Q: What surface does this nanobody cover on its target, the bacterial small ribosomal subunit protein bS6?

Target: MKMRKYEMMVIFRPELSDEELDAQENLLKESVESKGGKWIETVKWGKRKFAYPIMKLTEGYYYIYYFYLPGSEVLNLKNEIKLNDKILRFMIVRKEEKRSVQ

Starting nanobody: QVKLQESGGGLVQPGGSLRLSCASSVPVFRFYGTGWYRQAPGKQRELVAGIFVGDPPRYADSVKGRFTISRDDAKNTVFLQMNSLTTEDTAVYYCNAQYVSRSEPGDYWGQGTQVTVSS

Predicted complex (target, then binder):
Amino acid sequence: MKMRKYEMMVIFRPELSDEELDAQENLLKESVESKGGKWIETVKWGKRKFAYPIMKLTEGYYYIYYFYLPGSEVLNLKNEIKLNDKILRFMIVRKEEKRSVQ
Amino acid sequence: QVKLQESGGGLVQPGGSLRLSCASSVPVFRFYGTGWYRQAPGKQRELVAGIFVGDPPRYADSVKGRFTISRDDAKNTVFLQMNSLTTEDTAVYYCNAQYVSRSEPGDYWGQGTQVTVSS
Repeated sequence: MKMRKYEMMVIFRPELSDEELDAQENLLKESVESKGGKWIETVKWGKRKFAYPIMKLTEGYYYIYYFYLPGSEVLNLKNEIKLNDKILRFMIVRKEEKRSVQ
Repeated sequence: QVKLQESGGGLVQPGGSLRLSCASSVPVFRFYGTGWYRQAPGKQRELVAGIFVGDPPRYADSVKGRFTISRDDAKNTVFLQMNSLTTEDTAVYYCNAQYVSRSEPGDYWGQGTQVTVSS
């Protein structure tokens, strides 16, 4: 089970409160960690207008998450996220890591 | 720095075809959104065709069935195939990319390529 670093962009529905957005992050963190991953950090872009509507919405909250996850668990994570009705869209990209200094 | 460069514009007769290319300085598989916009003189810039992560390609009503957007990860390029062109398609066409990075999230635009449909 080799851990890889991932970058995940998530777009949340625009009506979520800050508290609801924090709860969504915690759910994602728990999902990652329950699959043997490790949460690294969260980057908030805030509410942004879309170039074209998503589900008839014109804006949403953009977040970028960084975490380690076994590569074999990425599909399981994607399938869980697809069931979350607070998430309009998401994208997971594997990040290359620089060689560790030993 | 994300840099986008359009090519493939030019003069074409009504009913003709053109293929626009948008070369990217970063991998296009990292775009969470990308597309083609156009602006005719005196008009607002409008979406022509777009690819947004998780969705099938979307098209303006005026170009459905005639235009096709595609993304080629191996060529690091976004394409717009334009068929059955009419004079109403005359505009400057711009490539757009929505790119994710921790330090430089952004909405990036090319400089545009002129498409002129005239007999």

A: It covers a sheet face where the target's Met9, Ile11, Trp45, Tyr62 and Met91 lie among charged residues such as Glu7, Glu41 and Arg89, plus a loop carrying Tyr52. All structures and outcomes here are computed, with each effect judged by comparing predicted interfaces rather than by experiment. Numbering is sequential, not an antibody scheme. Mutations are always in the binder, and each design is compared with the reference, the best so far.

Q: What comes of isoleucine 51 to proline, phenylalanine 52 to methionine and tyrosine 99 to phenylalanine?

A: Predicted affinity falls, and no reliable pose emerges. In the reference, the binder's Phe52 in CDR2 rests against the target's Ile11, Tyr52, Ile54 and Arg89, while the other mutated residues only graze the surface. Losing that ring is a plausible cause, but the mutations cannot be separated.

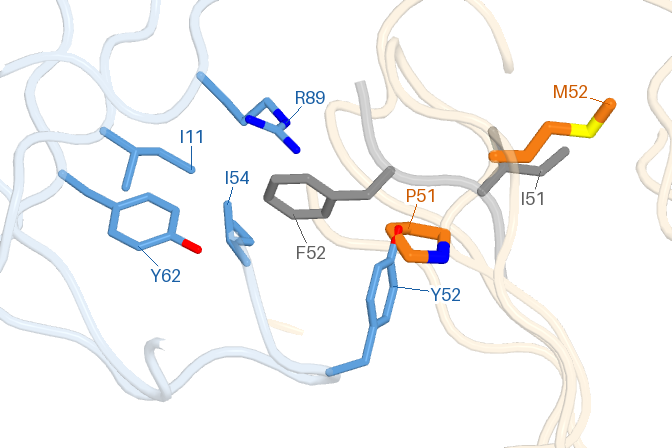
Phenylalanine 52 to methionine and isoleucine 51 to proline, overlaid on the reference pose near the target's Ile11, Tyr52 and Arg89, with old side chains gray, new ones orange and target residues blue. These views use one predicted model apiece and draw its polar contacts as dashes; the text follows the consensus of the predictions, so the two can differ.

Q: And tyrosine 99 to glutamate?

A: It ranks lower, with no dependable placement. This CDR3 tyrosine only brushes the target's Trp45, so its contacts do not explain the result.

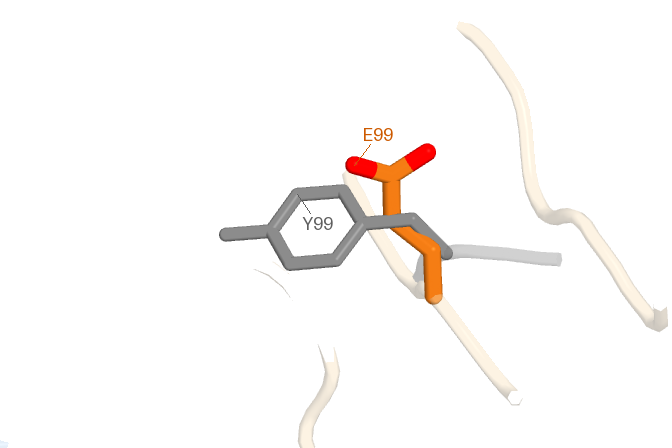
Tyrosine 99 to glutamate, with no target residue near enough to draw.

Q: How does arginine 30 to tryptophan fare?

A: It is predicted to be deleterious, and the pose is uncertain. The CDR1 arginine forms a salt bridge with the target's Glu7, though it also sits near the like-charged Lys95. Tryptophan cannot supply that charge pairing, which may be the cost.

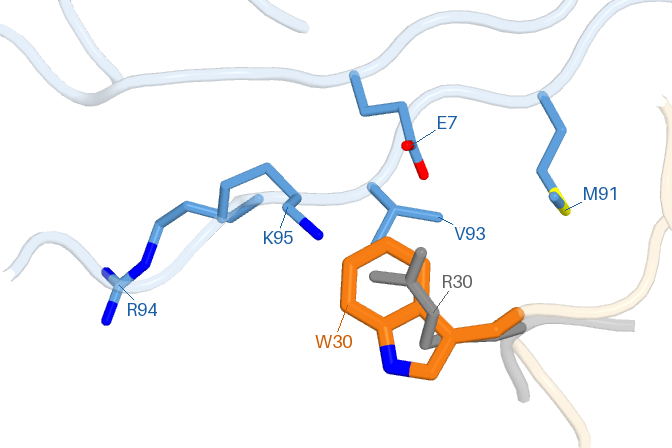
Arginine 30 to tryptophan, overlaid on the reference pose by the target's Glu7, Val93 and Lys95.

Q: What about phenylalanine 52 to valine?

A: A weaker binder is expected, without a convincing pose. Valine is hydrophobic too, but probably too short to span the target's Ile11, Tyr52 and Ile54 as the ring does.

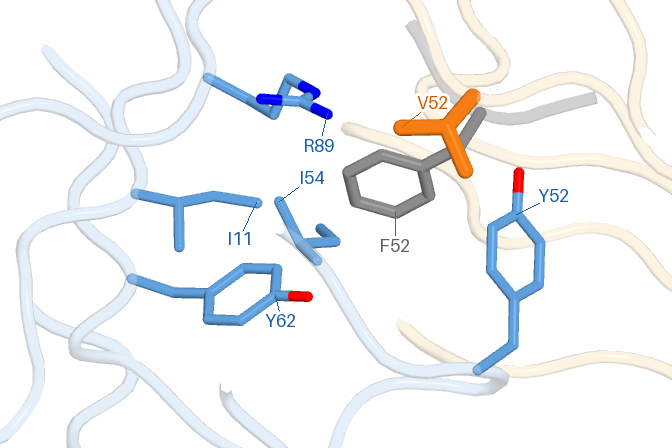
Phenylalanine 52 to valine, beside the target's Ile11, Tyr52 and Ile54.

Q: And aspartate 55 to proline?

A: Predicted affinity is lower, and the placement is unresolved. Proline gives up CDR2's salt bridge to the target's Arg89 and restricts the backbone; either could matter.

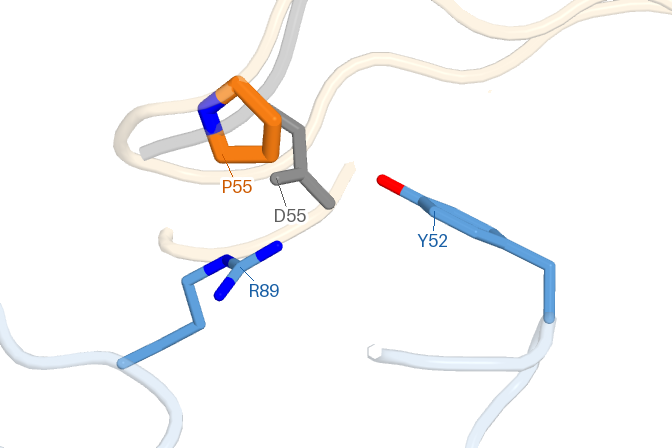
Aspartate 55 to proline, overlaid on the reference pose near the target's Tyr52 and Arg89.

Q: What does arginine 102 to serine do?

A: The design ranks lower and has no trustworthy pose. The CDR3 arginine pairs with the target's Glu41 and lies against Tyr66. Serine is uncharged and likely too short to reach either.

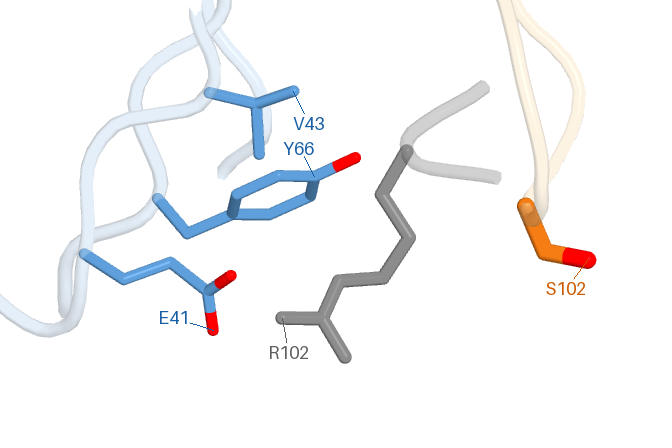
Arginine 102 to serine, overlaid on the reference pose by the target's Glu41 and Tyr66.

Q: Take arginine 30 to valine, glycine 50 to proline and phenylalanine 52 to tyrosine together.

A: The set is predicted to be deleterious, leaving the pose in doubt. It removes the charge facing the target's Glu7, stiffens a position skimming its Tyr52 and adds a hydroxyl to a ring in largely nonpolar surroundings. Any of these could be responsible.

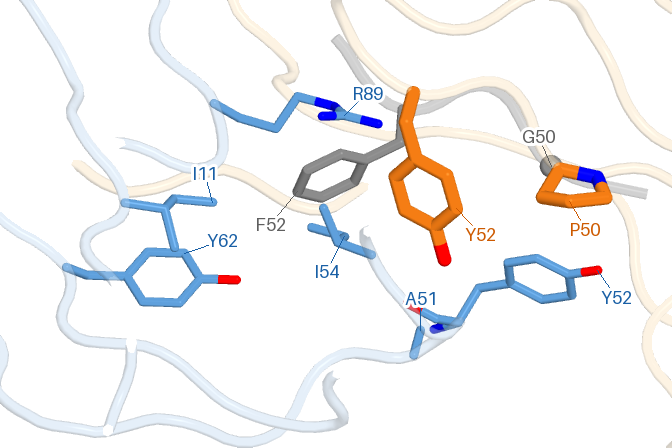
Phenylalanine 52 to tyrosine and glycine 50 to proline, near the target's Ile11, Tyr52 and Ile54.

Q: How about aspartate 55 to asparagine?

A: Predicted affinity falls, with no secure placement. Asparagine keeps aspartate's shape without its charge, which suggests that the salt bridge to the target's Arg89 matters.

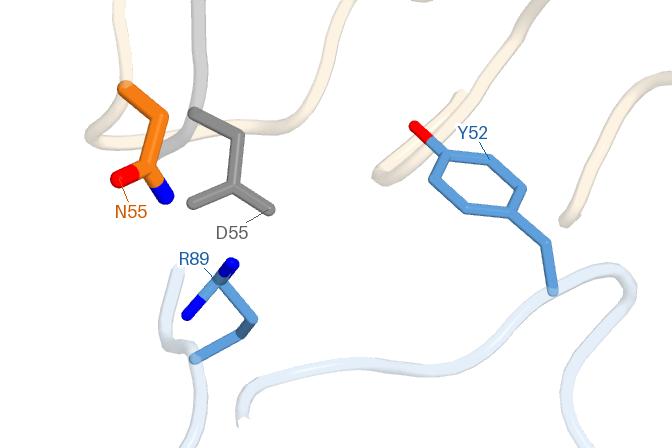
Aspartate 55 to asparagine, beside the target's Tyr52 and Arg89.

Q: And valine 100 to proline?

A: This is expected to be a weaker binder, and its pose is unclear. The valine nestles against the target's Glu7, Met9 and Ile64. Proline may bend CDR3 away from that fit.

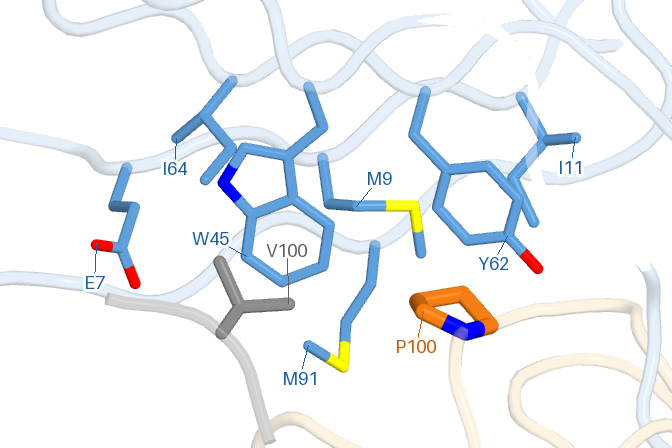
Valine 100 to proline, overlaid on the reference pose among the target's Glu7, Met9 and Ile64.

Q: What follows from phenylalanine 52 to leucine, tyrosine 99 to phenylalanine and arginine 102 to glycine?

A: Predicted affinity is lower, and no firm pose is found. The ring against the target's Tyr52 and the salt bridge to its Glu41 disappear together. That fits the single mutations at 52 and 102, without showing each one's share.

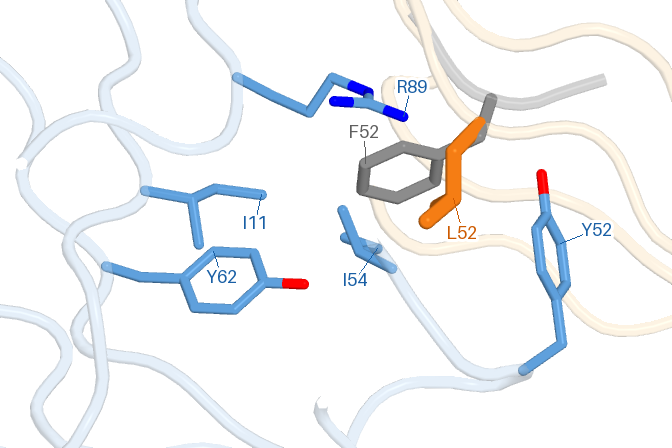
Phenylalanine 52 to leucine, near the target's Ile11, Tyr52 and Ile54.

Q: What about serine 103 to threonine?

A: It ranks far higher and becomes the reference. The serine has no lasting target contact, while threonine just grazes the target's Trp45, and the binder's Arg58 no longer sits near the target's like-charged Arg89. These shifts hardly explain so large a gain; perhaps the branched side chain steadies CDR3.

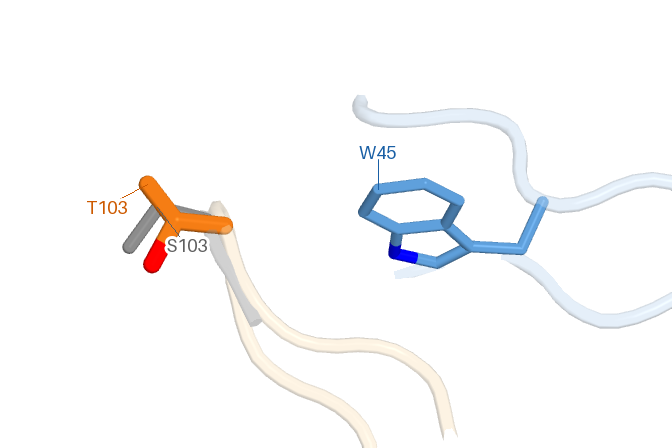
Serine 103 to threonine, beside the target's Trp45.

Q: With that threonine in place, what does tyrosine 32 to phenylalanine do?

A: Predicted affinity falls. The CDR1 tyrosine touches the target's Met9, Tyr62 and Met91; phenylalanine trades Tyr62 for Ile11 and Phe90. The binder's Gln98 and Val100 pick up Tyr62, but its Phe52 loses the target's Ile11 and its Arg58 loses a hydrogen bond to the target's Pro53. Without its hydroxyl, the ring seems to shift at CDR2's expense.

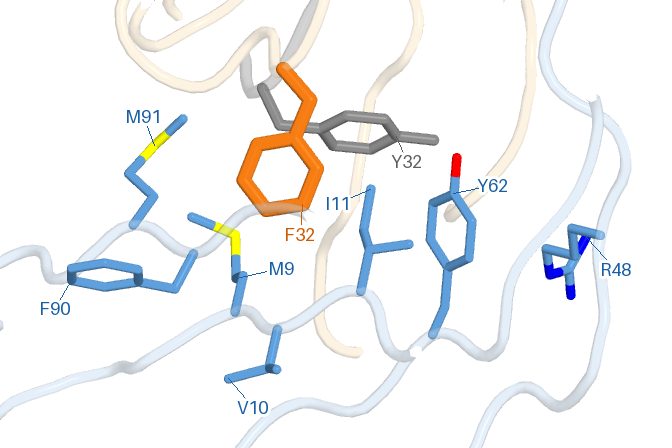
Tyrosine 32 to phenylalanine, among the target's Met9, Ile11, Tyr62, Phe90 and Met91.

Q: And arginine 30 to glutamine, aspartate 55 to isoleucine and serine 101 to valine?

A: A much weaker binder is expected, with no reliable placement. The charges that pair with the target's Glu7 and Arg89 both go, and the serine making a backbone hydrogen bond with its Trp45 is replaced. The lost salt bridges are likely contributors, though neither is isolated.

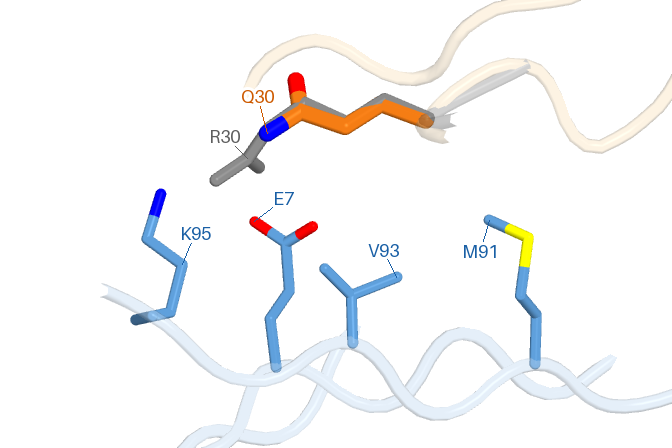
Arginine 30 to glutamine, overlaid on the reference pose near the target's Glu7, Val93 and Lys95.

Q: How do valine 53 to tyrosine, glutamine 98 to tyrosine and proline 105 to methionine fare?

A: The design ranks far lower, and its pose is undetermined. In the reference, the valine touches the target's Met91 and makes a backbone hydrogen bond with Arg89, the glutamine skims Ala51, and the proline lies against Trp45 and Arg48. The new rings may crowd the interface, but no single mutation can be blamed.

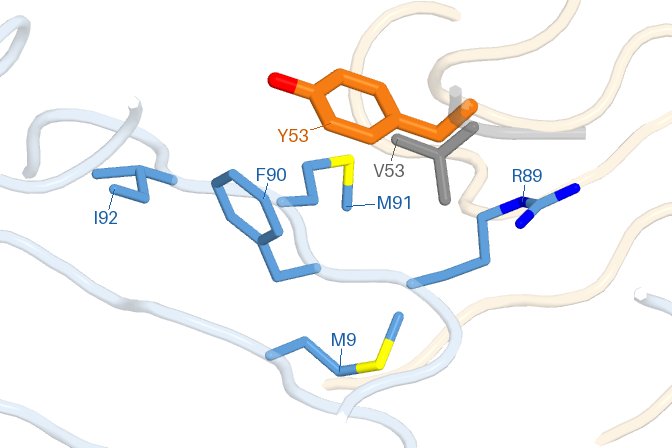
Valine 53 to tyrosine, beside the target's Arg89, Phe90 and Met91.

Q: What about arginine 58 to glutamine?

A: It is predicted to be deleterious. Glutamine still leans on the target's Tyr52 but loses the hydrogen bond to the backbone of Pro53, probably for lack of reach.

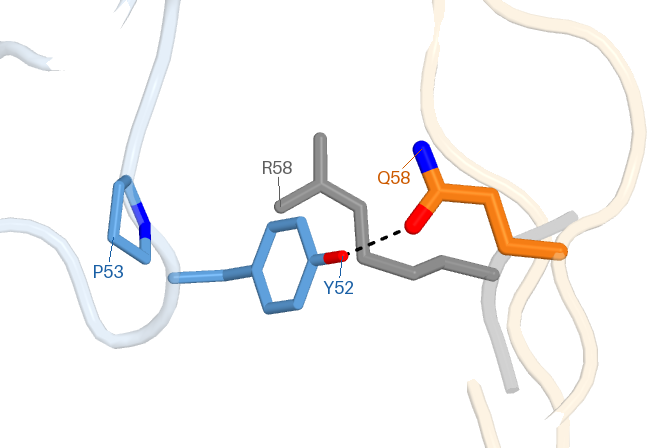
Arginine 58 to glutamine, by the target's Tyr52 and Pro53.

Q: And aspartate 55 to asparagine, valine 100 to tyrosine and proline 105 to alanine?

A: Predicted affinity is lower. Asparagine holds the target's Arg89 with a hydrogen bond instead of a salt bridge. Tyrosine leaves the target's Met9 and Ile64 for Trp45, Arg48 and Tyr62, while alanine keeps Trp45 but loses Arg48. The new contacts apparently fail to offset the combined losses.

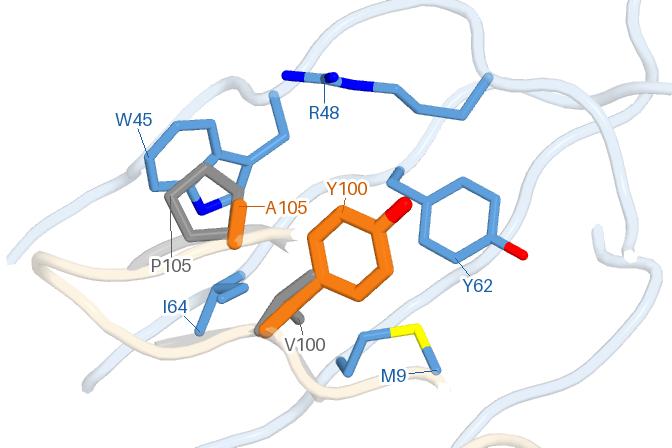
Valine 100 to tyrosine and proline 105 to alanine, among the target's Met9, Trp45, Arg48, Tyr62 and Ile64.

Q: What comes of phenylalanine 31 to leucine, glutamine 98 to glycine and proline 105 to methionine?

A: Predicted affinity rises, and all of them pass into the reference. Methionine keeps the target's Trp45 and Arg48 and also reaches Tyr62. Leucine brushes the target's Met91 as phenylalanine does, and glycine gives up a faint contact with Ala51. The binder's Val100 gains the target's Trp45, and its Phe52 makes a backbone hydrogen bond with the target's Tyr52. A flexible nonpolar chain plausibly suits this aromatic patch, but the same methionine appears in a much lower-ranked design, so credit belongs to the set.

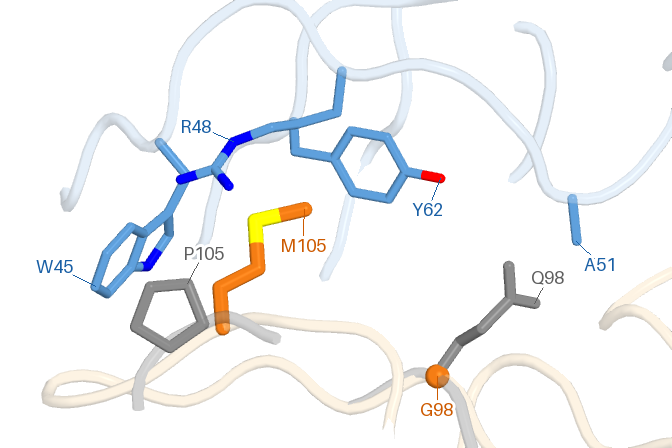
Proline 105 to methionine and glutamine 98 to glycine, near the target's Trp45, Arg48, Ala51 and Tyr62.

Q: And glycine 54 to arginine?

A: It is predicted to be beneficial and is kept. Glycine grazes the target's Arg89, whereas arginine has no lasting contact. The binder's Phe52 gains the target's Phe50, its Val53 swaps a backbone hydrogen bond for a snug fit against the target's Arg89, and its Tyr32 loses the target's Met91. The benefit looks indirect, perhaps from reshaping CDR2.

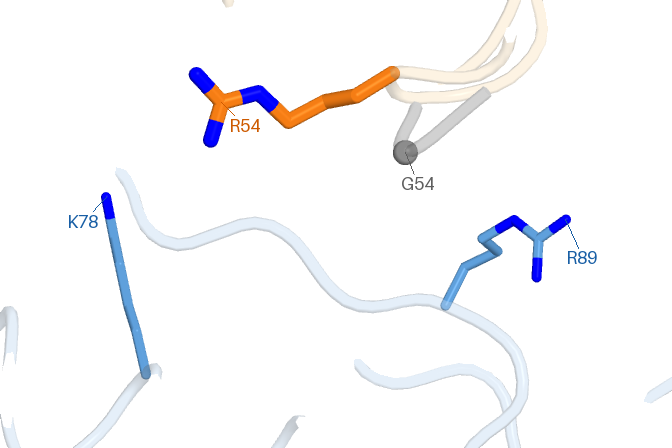
Glycine 54 to arginine, near the target's Lys78 and Arg89.

Q: Which design is best overall?

A: That last one, with Leu31, Arg54, Gly98, Thr103 and Met105. It ranks far higher than the start, and its predicted interface is confident.

Final nanobody: QVKLQESGGGLVQPGGSLRLSCASSVPVFRLYGTGWYRQAPGKQRELVAGIFVRDPPRYADSVKGRFTISRDDAKNTVFLQMNSLTTEDTAVYYCNAGYVSRTEMGDYWGQGTQVTVSS

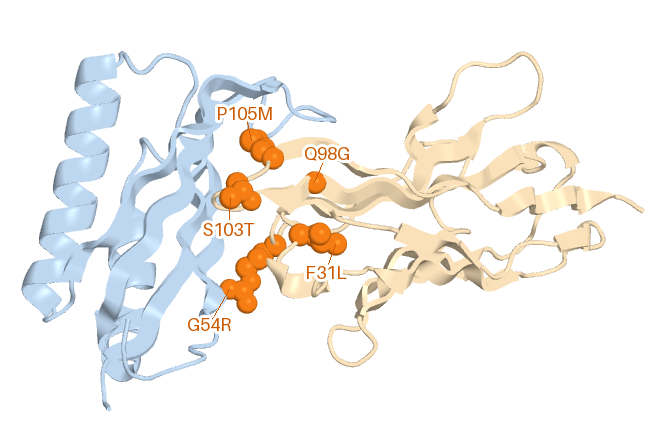
The final complex, with the target pale blue, the binder pale orange and side chains that differ from the start as orange spheres.

Q: What does this target want from a binder?

A: The predictions favor a nonpolar center ringed by complementary charges. That means phenylalanine at binder position 52 against the target's Ile11 and Tyr52 loop, tyrosine at 32 over Met9 and Tyr62, and compact valine at 100 against Met9 and Ile64. Around them, the binder's Arg30, Asp55 and Arg102 pair with the target's Glu7, Arg89 and Glu41, and its Arg58 reaches the backbone of the target's Pro53.

They also favor threonine at 103 and arginine at 54, seemingly for loop shape, and methionine at 105 together with Leu31 and Gly98. They disfavor removing the paired charges, shrinking the ring at 52, dropping the hydroxyl at 32, glutamate at 99 and proline at 55 or 100.